# Substitutions in a nanobody directed at a Halobacillus DUF3221 protein

The target is a DUF3221 domain-containing protein from Halobacillus.

Target sequence: MLTLCLITGCTNAGPIKSFEGYFHTVEASNTLRIDCSSAVQENDPYDTDIGYMCKVEVTENTIIETEDGKKLNVNDLAELDVEKTNTPKGVKVDLAEEQDINTSSSSREGLKASKIVISN

Starting nanobody (the binder), numbered sequentially along the chain: QVQLVESGGGLVQAGGSLRLSCAASGSISSILEMGWYRQAPGKERELVAAIIVRRGRKYYADSVKGRFTISRDNAKNTVYLQMNSLKPEDTAVYYCAAYDRRALSYYWGQGTQVTVSS

Predicted complex (target, then binder):
Amino acid sequence: MLTLCLITGCTNAGPIKSFEGYFHTVEASNTLRIDCSSAVQENDPYDTDIGYMCKVEVTENTIIETEDGKKLNVNDLAELDVEKTNTPKGVKVDLAEEQDINTSSSSREGLKASKIVISN
Amino acid sequence: QVQLVESGGGLVQAGGSLRLSCAASGSISSILEMGWYRQAPGKERELVAAIIVRRGRKYYADSVKGRFTISRDNAKNTVYLQMNSLKPEDTAVYYCAAYDRRALSYYWGQGTQVTVSS
Repeated sequence: MLTLCLITGCTNAGPIKSFEGYFHTVEASNTLRIDCSSAVQENDPYDTDIGYMCKVEVTENTIIETEDGKKLNVNDLAELDVEKTNTPKGVKVDLAEEQDINTSSSSREGLKASKIVISN
Repeated sequence: QVQLVESGGGLVQAGGSLRLSCAASGSISSILEMGWYRQAPGKERELVAAIIVRRGRKYYADSVKGRFTISRDNAKNTVYLQMNSLKPEDTAVYYCAAYDRRALSYYWGQGTQVTVSS
């Protein structure tokens, strides 16, 4: 049996500074749950039953706004959860530091945002 | 106001299988997600698998993909975790979890021990 690949995930999965996804909901600890499947390299885009969840912490330094510049807070996001909208809201997350989202499910937790832009 | 009743844990040899069940009752209309977390000694609690109640989208820890399958019986408000090809590193207390989107918090079961021996 051939060894499949030395490079699986290692060079293509470097830390990132931003990603796009779909807003899911807010946890009580000011943590956003964001479906980040489109940004995860191992994601199979043809398997719509399986997703990847990123947990993004909102700090006092995190800017949250709409695409047209309206400032929001975490409580405003709770009103936009995935069950209250016909289509999940798109989001772009700028991370406070480069972080890995590809190595494991634990690497997708504890992400810290500098800016979050939620689509209309 | 949500009660979660787990079952199906136990001792199994490596390579074996177990099926966990979790039945939810009570004020469940605002439950967004149900699933399983686990905690091994000396480690933090980690997600194993979750399913979005209404949409059916599933999320798995990377370490269990291809081996574990989450499913839901909507009529019984019950989720199942089929655990195949079990390894010693799967040994943990497995907690059923239900995420309430109104309370913005989880309800937790009491946990069930899964022990995988060589």

All structures and binding outcomes here are computed predictions, not measurements.

(1) Under Y99F, in CDR3, the interface with the target is predicted to become much stronger. Binder Y99 hydrogen-bonds to the backbone of target V26 and rests against E27. F99 gives up that bond but lies against both target T25 and E27, while binder L32, R54 and Y59 pick up contacts. The site may suit a plain aromatic ring better than a hydroxyl that must shed water to bind. Y99F is carried forward.

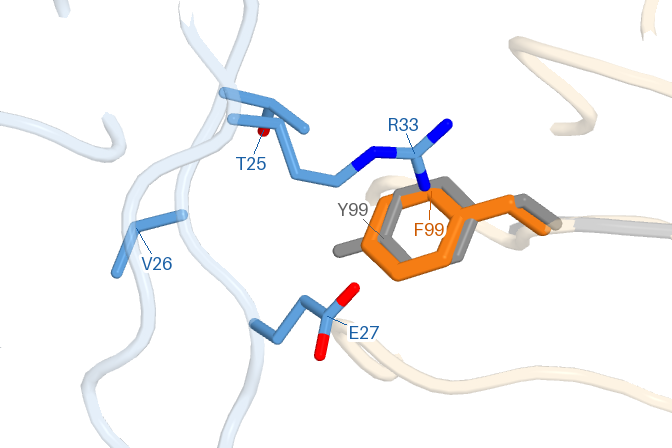
Y99F beside target T25, V26, E27 and R33, with the old side chain gray, the new one orange and target residues blue. These views use one predicted model apiece and draw its polar contacts as dashes; only those that persist from model to model count as bonds in the text.

(2) Applied to the best design so far, Y59K in CDR2 is predicted to disfavor binding strongly. Binder Y59 contacts target H24, D35, G51, Y52 and M53 and hydrogen-bonds to D35. With lysine, no reliable complex is modeled. Although lysine could pair with D35, its slender chain probably cannot replace the broad face of the ring.

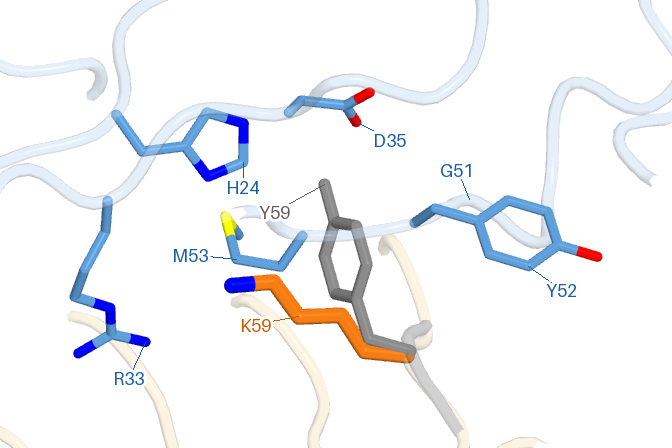
Y59K laid onto the earlier design's pose, with target H24, D35, Y52 and M53.

(3) Predicted affinity following Y59W turns out much lower. Tryptophan still touches target H24, G51, Y52 and M53 but loses all contact with D35. Binder L32, R54 and R55 also lose contacts, although K58 gains a salt bridge to target D47. The larger ring may fit poorly enough to shift its neighbors.

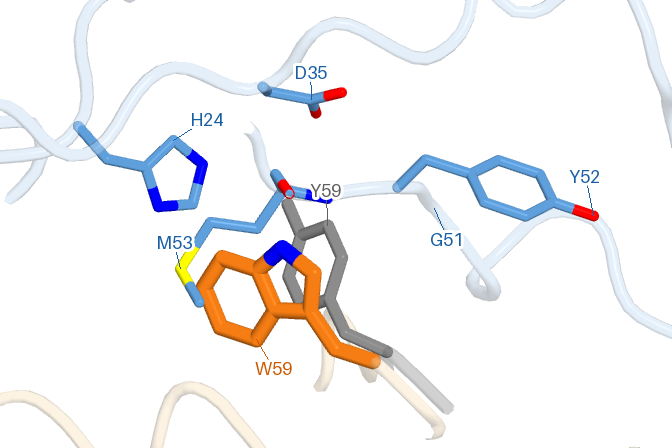
Y59W with target H24, D35, G51, Y52 and M53.

(4) Modeling suggests that, upon R57K in CDR2 and Y106A in CDR3, the binder loses affinity. K57 keeps the salt bridge to target D35 but lacks arginine's hydrogen bonds to S37 and the T48 backbone. A106 loses tyrosine's bond to target R33, which binder Y37 now engages. Both substitutions remove polar contacts, and their effects cannot be separated.

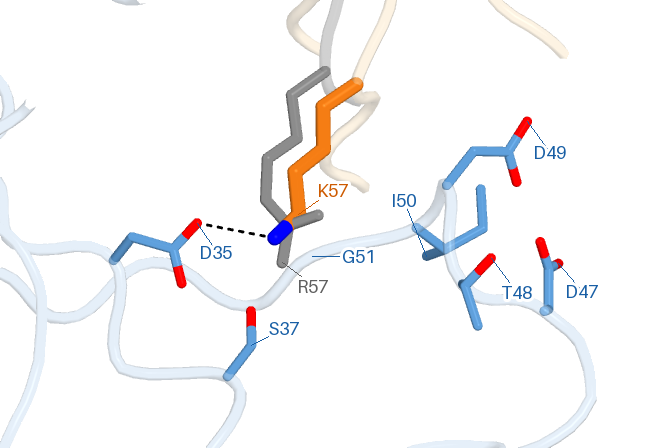
R57K with target D35, S37 and T48.

(5) Under R57Y, the predicted interface becomes much weaker. Binder R57 links target D35, S37 and T48, whereas the tyrosine mutant has no dependable binding pose. This acidic, polar site seems to call for a positive group that donates several hydrogen bonds, which a neutral ring cannot supply.

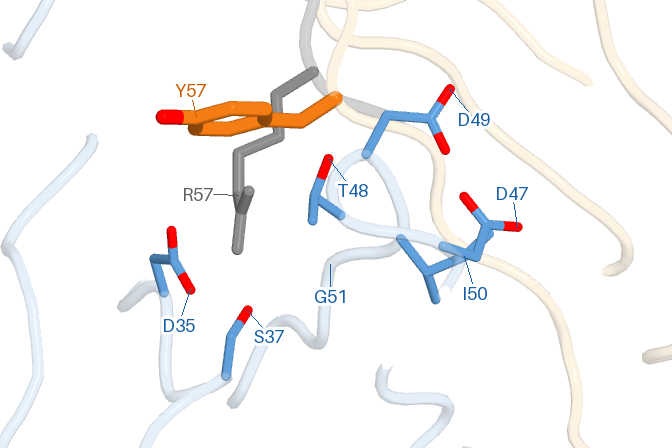
R57Y with target D35, S37 and T48.

(6) Applied together to the best design so far, I52Y in CDR2 and L104Y in CDR3 are predicted to disfavor binding strongly. Binder I52 touches target H24, while L104 lies along target V26, E27 and A28 and pairs backbones with A28. The mutant cannot be placed with confidence. Either ring might crowd a site fitted to a smaller aliphatic side chain.

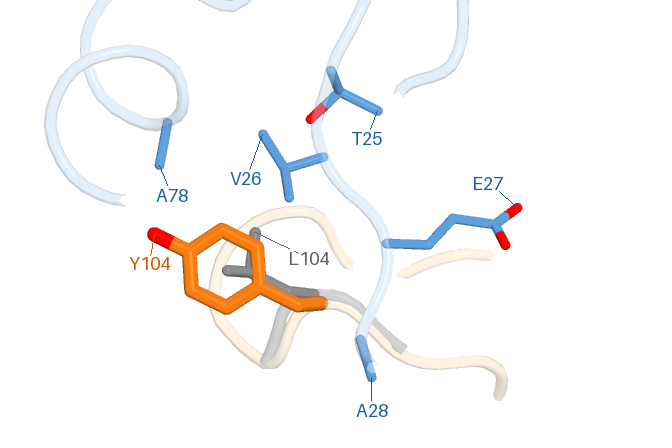
L104Y with target V26, E27, A28 and A78.

(7) Computed affinity following R101G, in CDR3, is much lower. Binder R101 forms a salt bridge with target D81 and rests against E83 and K84. Glycine yields no reliable pose. Relief from the like charge of K84 apparently does not repay the lost contacts, and glycine may also loosen the loop.

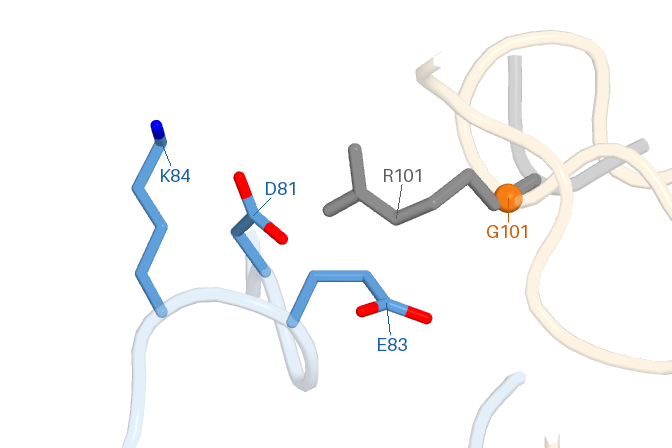
R101G with target D81, E83 and K84.

(8) Modeling suggests that, upon L32K in CDR1 and F99W, the binder loses much of its affinity. Binder L32 nestles against target T25, V82 and E83, and F99 against T25 and E27. The mutant's placement is uncertain. A charge in leucine's place or extra bulk at position 99 could each disrupt this shared patch.

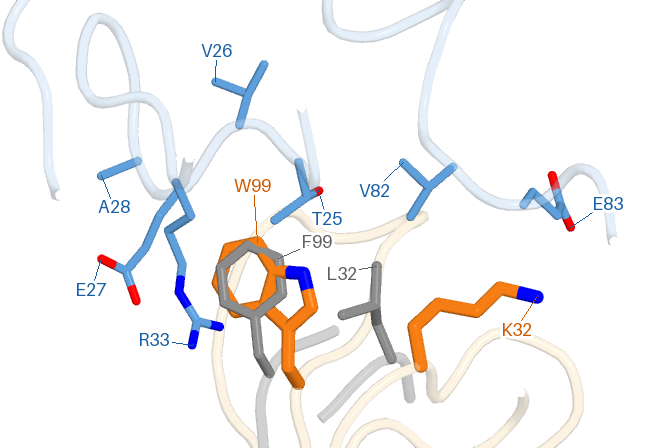
L32K and F99W with target T25, E27, V82 and E83.

(9) Under R55V, in CDR2, the interface is expected to become much weaker. Binder R55 hydrogen-bonds to the backbones of target V82, T85 and N86 and leans on V82 and P88. V55 makes no lasting contact, presumably because it is too short to reach this loop and has no side-chain donor.

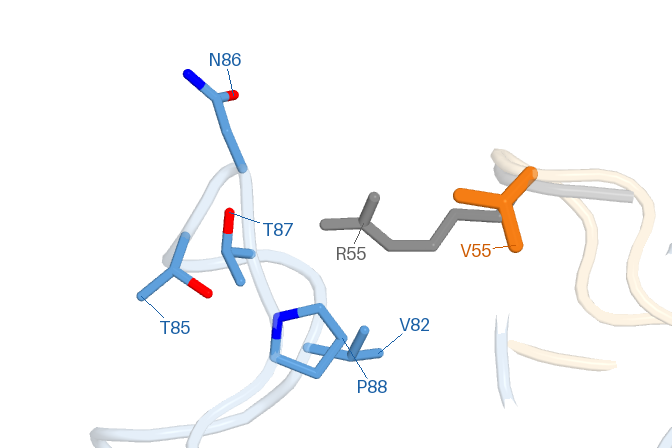
R55V with target V82, T85, N86 and P88.

(10) Applied to the best design so far, the pair E33D in CDR1 and F99A is predicted to disfavor binding strongly. Binder E33 forms a salt bridge with target R33, and F99 covers T25 and E27. No trustworthy pose emerges for the mutant. Aspartate conserves the charge while alanine removes the whole ring, making F99A the likelier cause, though it is not tested alone.

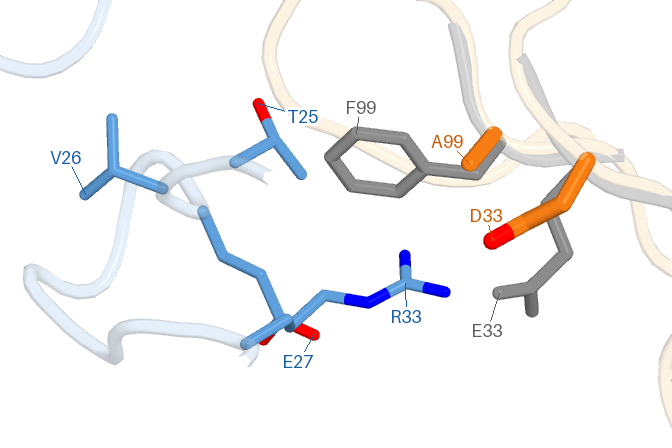
E33D and F99A laid onto the earlier design's pose, with target T25, E27 and R33.

(11) Predicted affinity following R54Y and R55P, both in CDR2, turns out much lower. Binder R54 forms a salt bridge with target E83, and both arginines hydrogen-bond to the backbone of the target loop that carries it. The mutant lacks a convincing pose. It loses both positive charges, and proline may also distort CDR2.

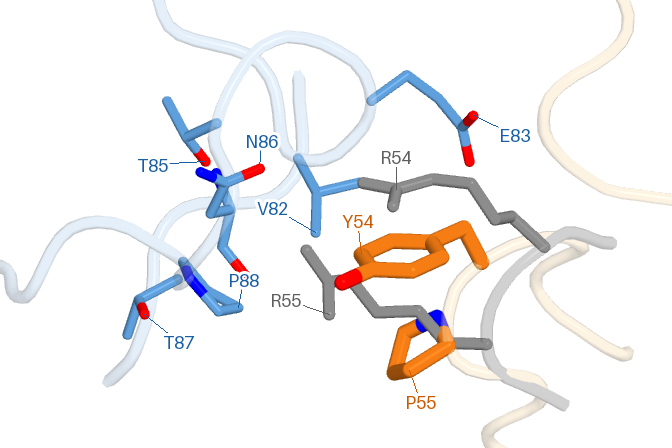
R54Y and R55P laid onto the earlier design's pose, with target V82, E83, T85 and N86.

(12) Modeling suggests that, upon E33D and the CDR3 substitution R102K, the binder gains a great deal of affinity. D33 keeps the salt bridge to target R33, and neither residue at binder position 102 makes steady contact. Binder Y106 gains a hydrogen bond to target E27, while R54 loses one to T85. These small changes do not explain so large a gain, and neither substitution can be credited alone. Both are carried forward.

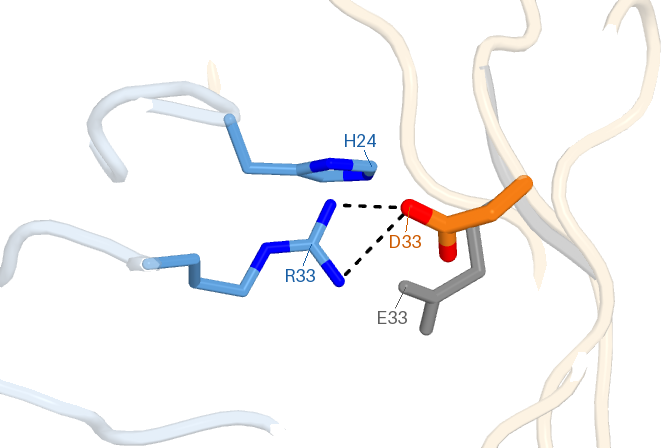
E33D with target H24 and R33.

(13) Under K58N, in CDR2, the predicted interface becomes much weaker. Binder K58 pairs its backbone with target D49 and G51 and forms a salt bridge with D49. Asparagine gives no reliable complex. It removes a positive charge beside an acidic loop and may be less suited to the extended backbone that the pairing requires.

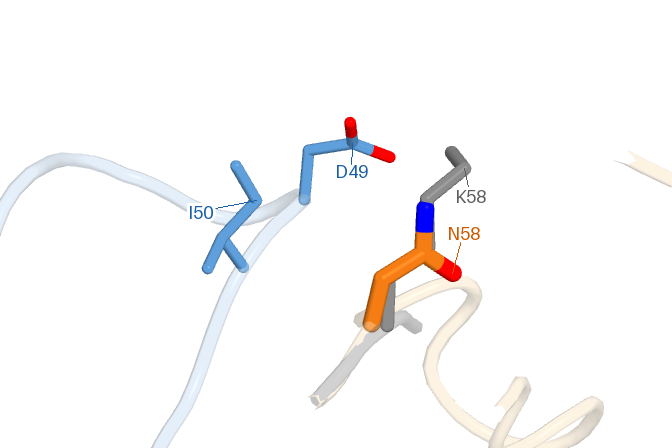
K58N laid onto the earlier design's pose, with target D49 and I50.

(14) Applied to the best design so far, A103K in CDR3 is predicted to disfavor binding. Binder A103 only grazes target A28, and lysine finds no steady partner. The contacts offer little explanation for the loss.

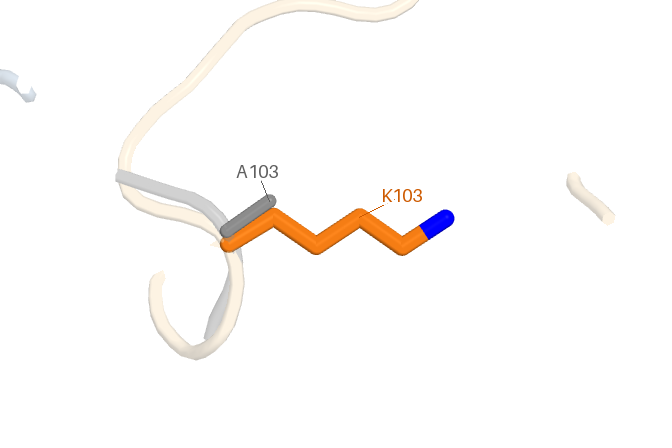
A103K, with no target residue near enough to be drawn.

(15) Computed affinity following I52V turns out higher. Binder I52 touches target H24, whereas V52 rests against E83. The backbones of binder R54 and R55 gain hydrogen bonds to E83, although R54 loses its salt bridge and R101 its contact with that residue. Removing one methylene group may let E83 settle against the CDR2 backbone. I52V is carried forward.

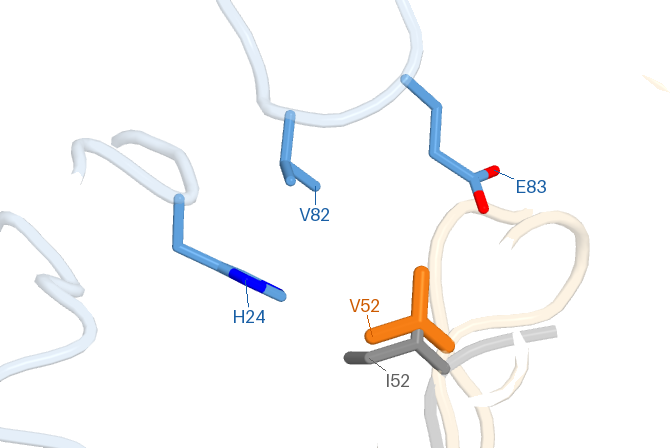
I52V with target H24, V82 and E83.

(16) Modeling suggests that, upon Y59F, the binder retains about the same affinity. F59 loses the hydrogen bond to target D35 but still lies against D35, G51, Y52 and M53. Given the lysine and tryptophan mutants, a ring of this size appears to matter more than the hydroxyl. The best design so far keeps Y59.

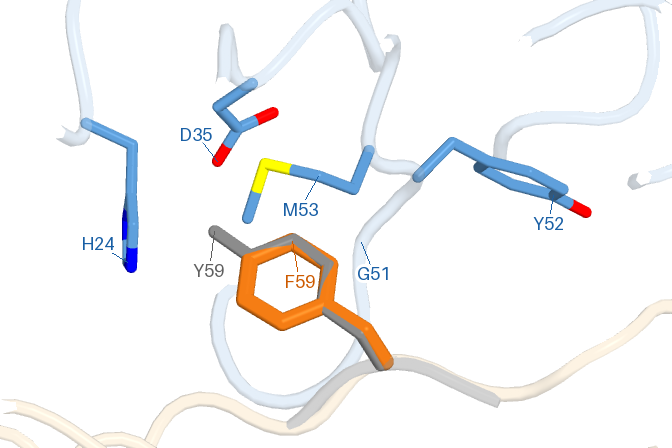
Y59F with target D35, G51, Y52 and M53.

(17) Under R55I, the interface is predicted to become weaker. Isoleucine keeps none of arginine's contacts with target V82, E83, T85, N86 and P88, although binder R54 regains its salt bridge to E83. As with valine, a branched nonpolar side chain seems unable to engage this loop.

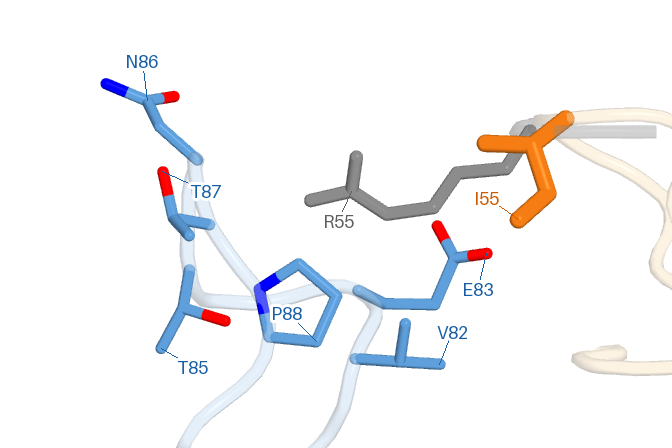
R55I with target V82, E83, T85, N86 and P88.

(18) Applied to the best design so far, R55K is predicted to be roughly binding-neutral. Lysine keeps the contacts with target V82 and the backbone-mediated bond to E83, but drops those with T85, N86 and P88. A long, positive hydrogen-bond donor that reaches V82 therefore seems sufficient. R55 is retained.

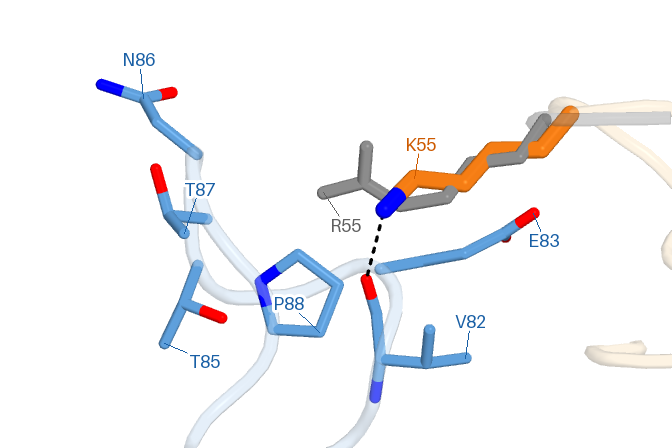
R55K with target V82, E83, T85, N86 and P88.

(19) Predicted affinity following L32S and R54L turns out much lower. Binder L32 lies against target T25, D81, V82 and E83, whereas serine holds no steady contact. L54 gives up arginine's hold on target E83 and only brushes N86, and binder V52 and R55 also lose E83. The grip on this loop appears to unravel, through either substitution or both.

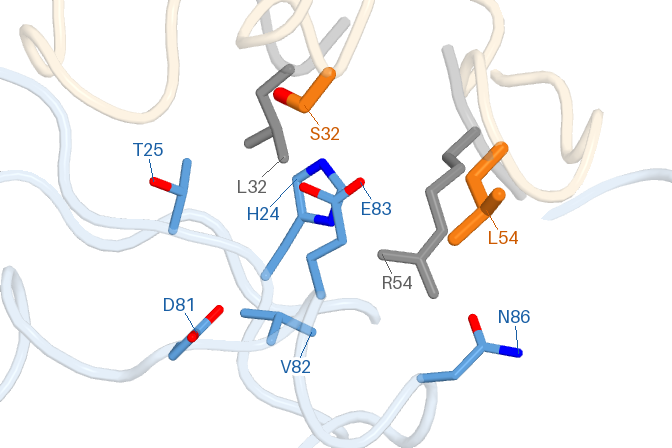
L32S and R54L with target T25, V82, E83 and N86.

The best design overall is mutant 15, which carries E33D, I52V, Y99F and R102K. It has a confidently modeled interface and is predicted to bind much more strongly than the starting nanobody.

Final sequence: QVQLVESGGGLVQAGGSLRLSCAASGSISSILDMGWYRQAPGKERELVAAIVVRRGRKYYADSVKGRFTISRDNAKNTVYLQMNSLKPEDTAVYYCAAFDRKALSYYWGQGTQVTVSS

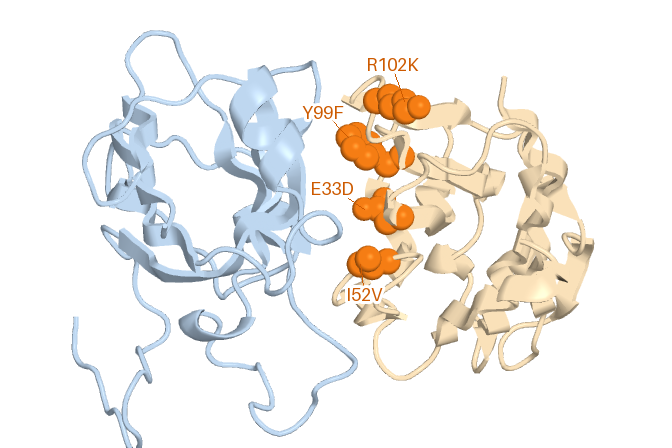
The final complex, with the target pale blue, the binder pale orange and the side chains that differ from the start as orange spheres.

Against this target, the predictions favor long, positive side chains facing its acidic residues and loop backbones. Binder R57 serves target D35, S37 and T48, K58 runs beside D49 and G51, and R101 meets D81. Arginine or lysine at binder position 55 engages target V82, with R54 alongside at E83. Target R33 takes an acidic partner, D33 in the final binder, which also hydrogen-bonds to H24.

The predictions also favor closely sized nonpolar and aromatic groups: phenylalanine at binder position 99 against target T25 and E27, tyrosine or phenylalanine at 59 against G51, Y52 and M53, and valine at 52 beside E83. Binder L32 and L104 contact target V82 and A28, respectively, though each is changed only alongside another substitution. Binder framework residues Y60, D62 and K65 also contact the target but are untested.

The predictions disfavor lysine or tryptophan at binder position 59, branched nonpolar residues at 55, tyrosine at 57, asparagine at 58, glycine at 101 and lysine at 103. Every modeled gain comes from conservative substitutions that slightly trim a side chain while keeping its chemical character.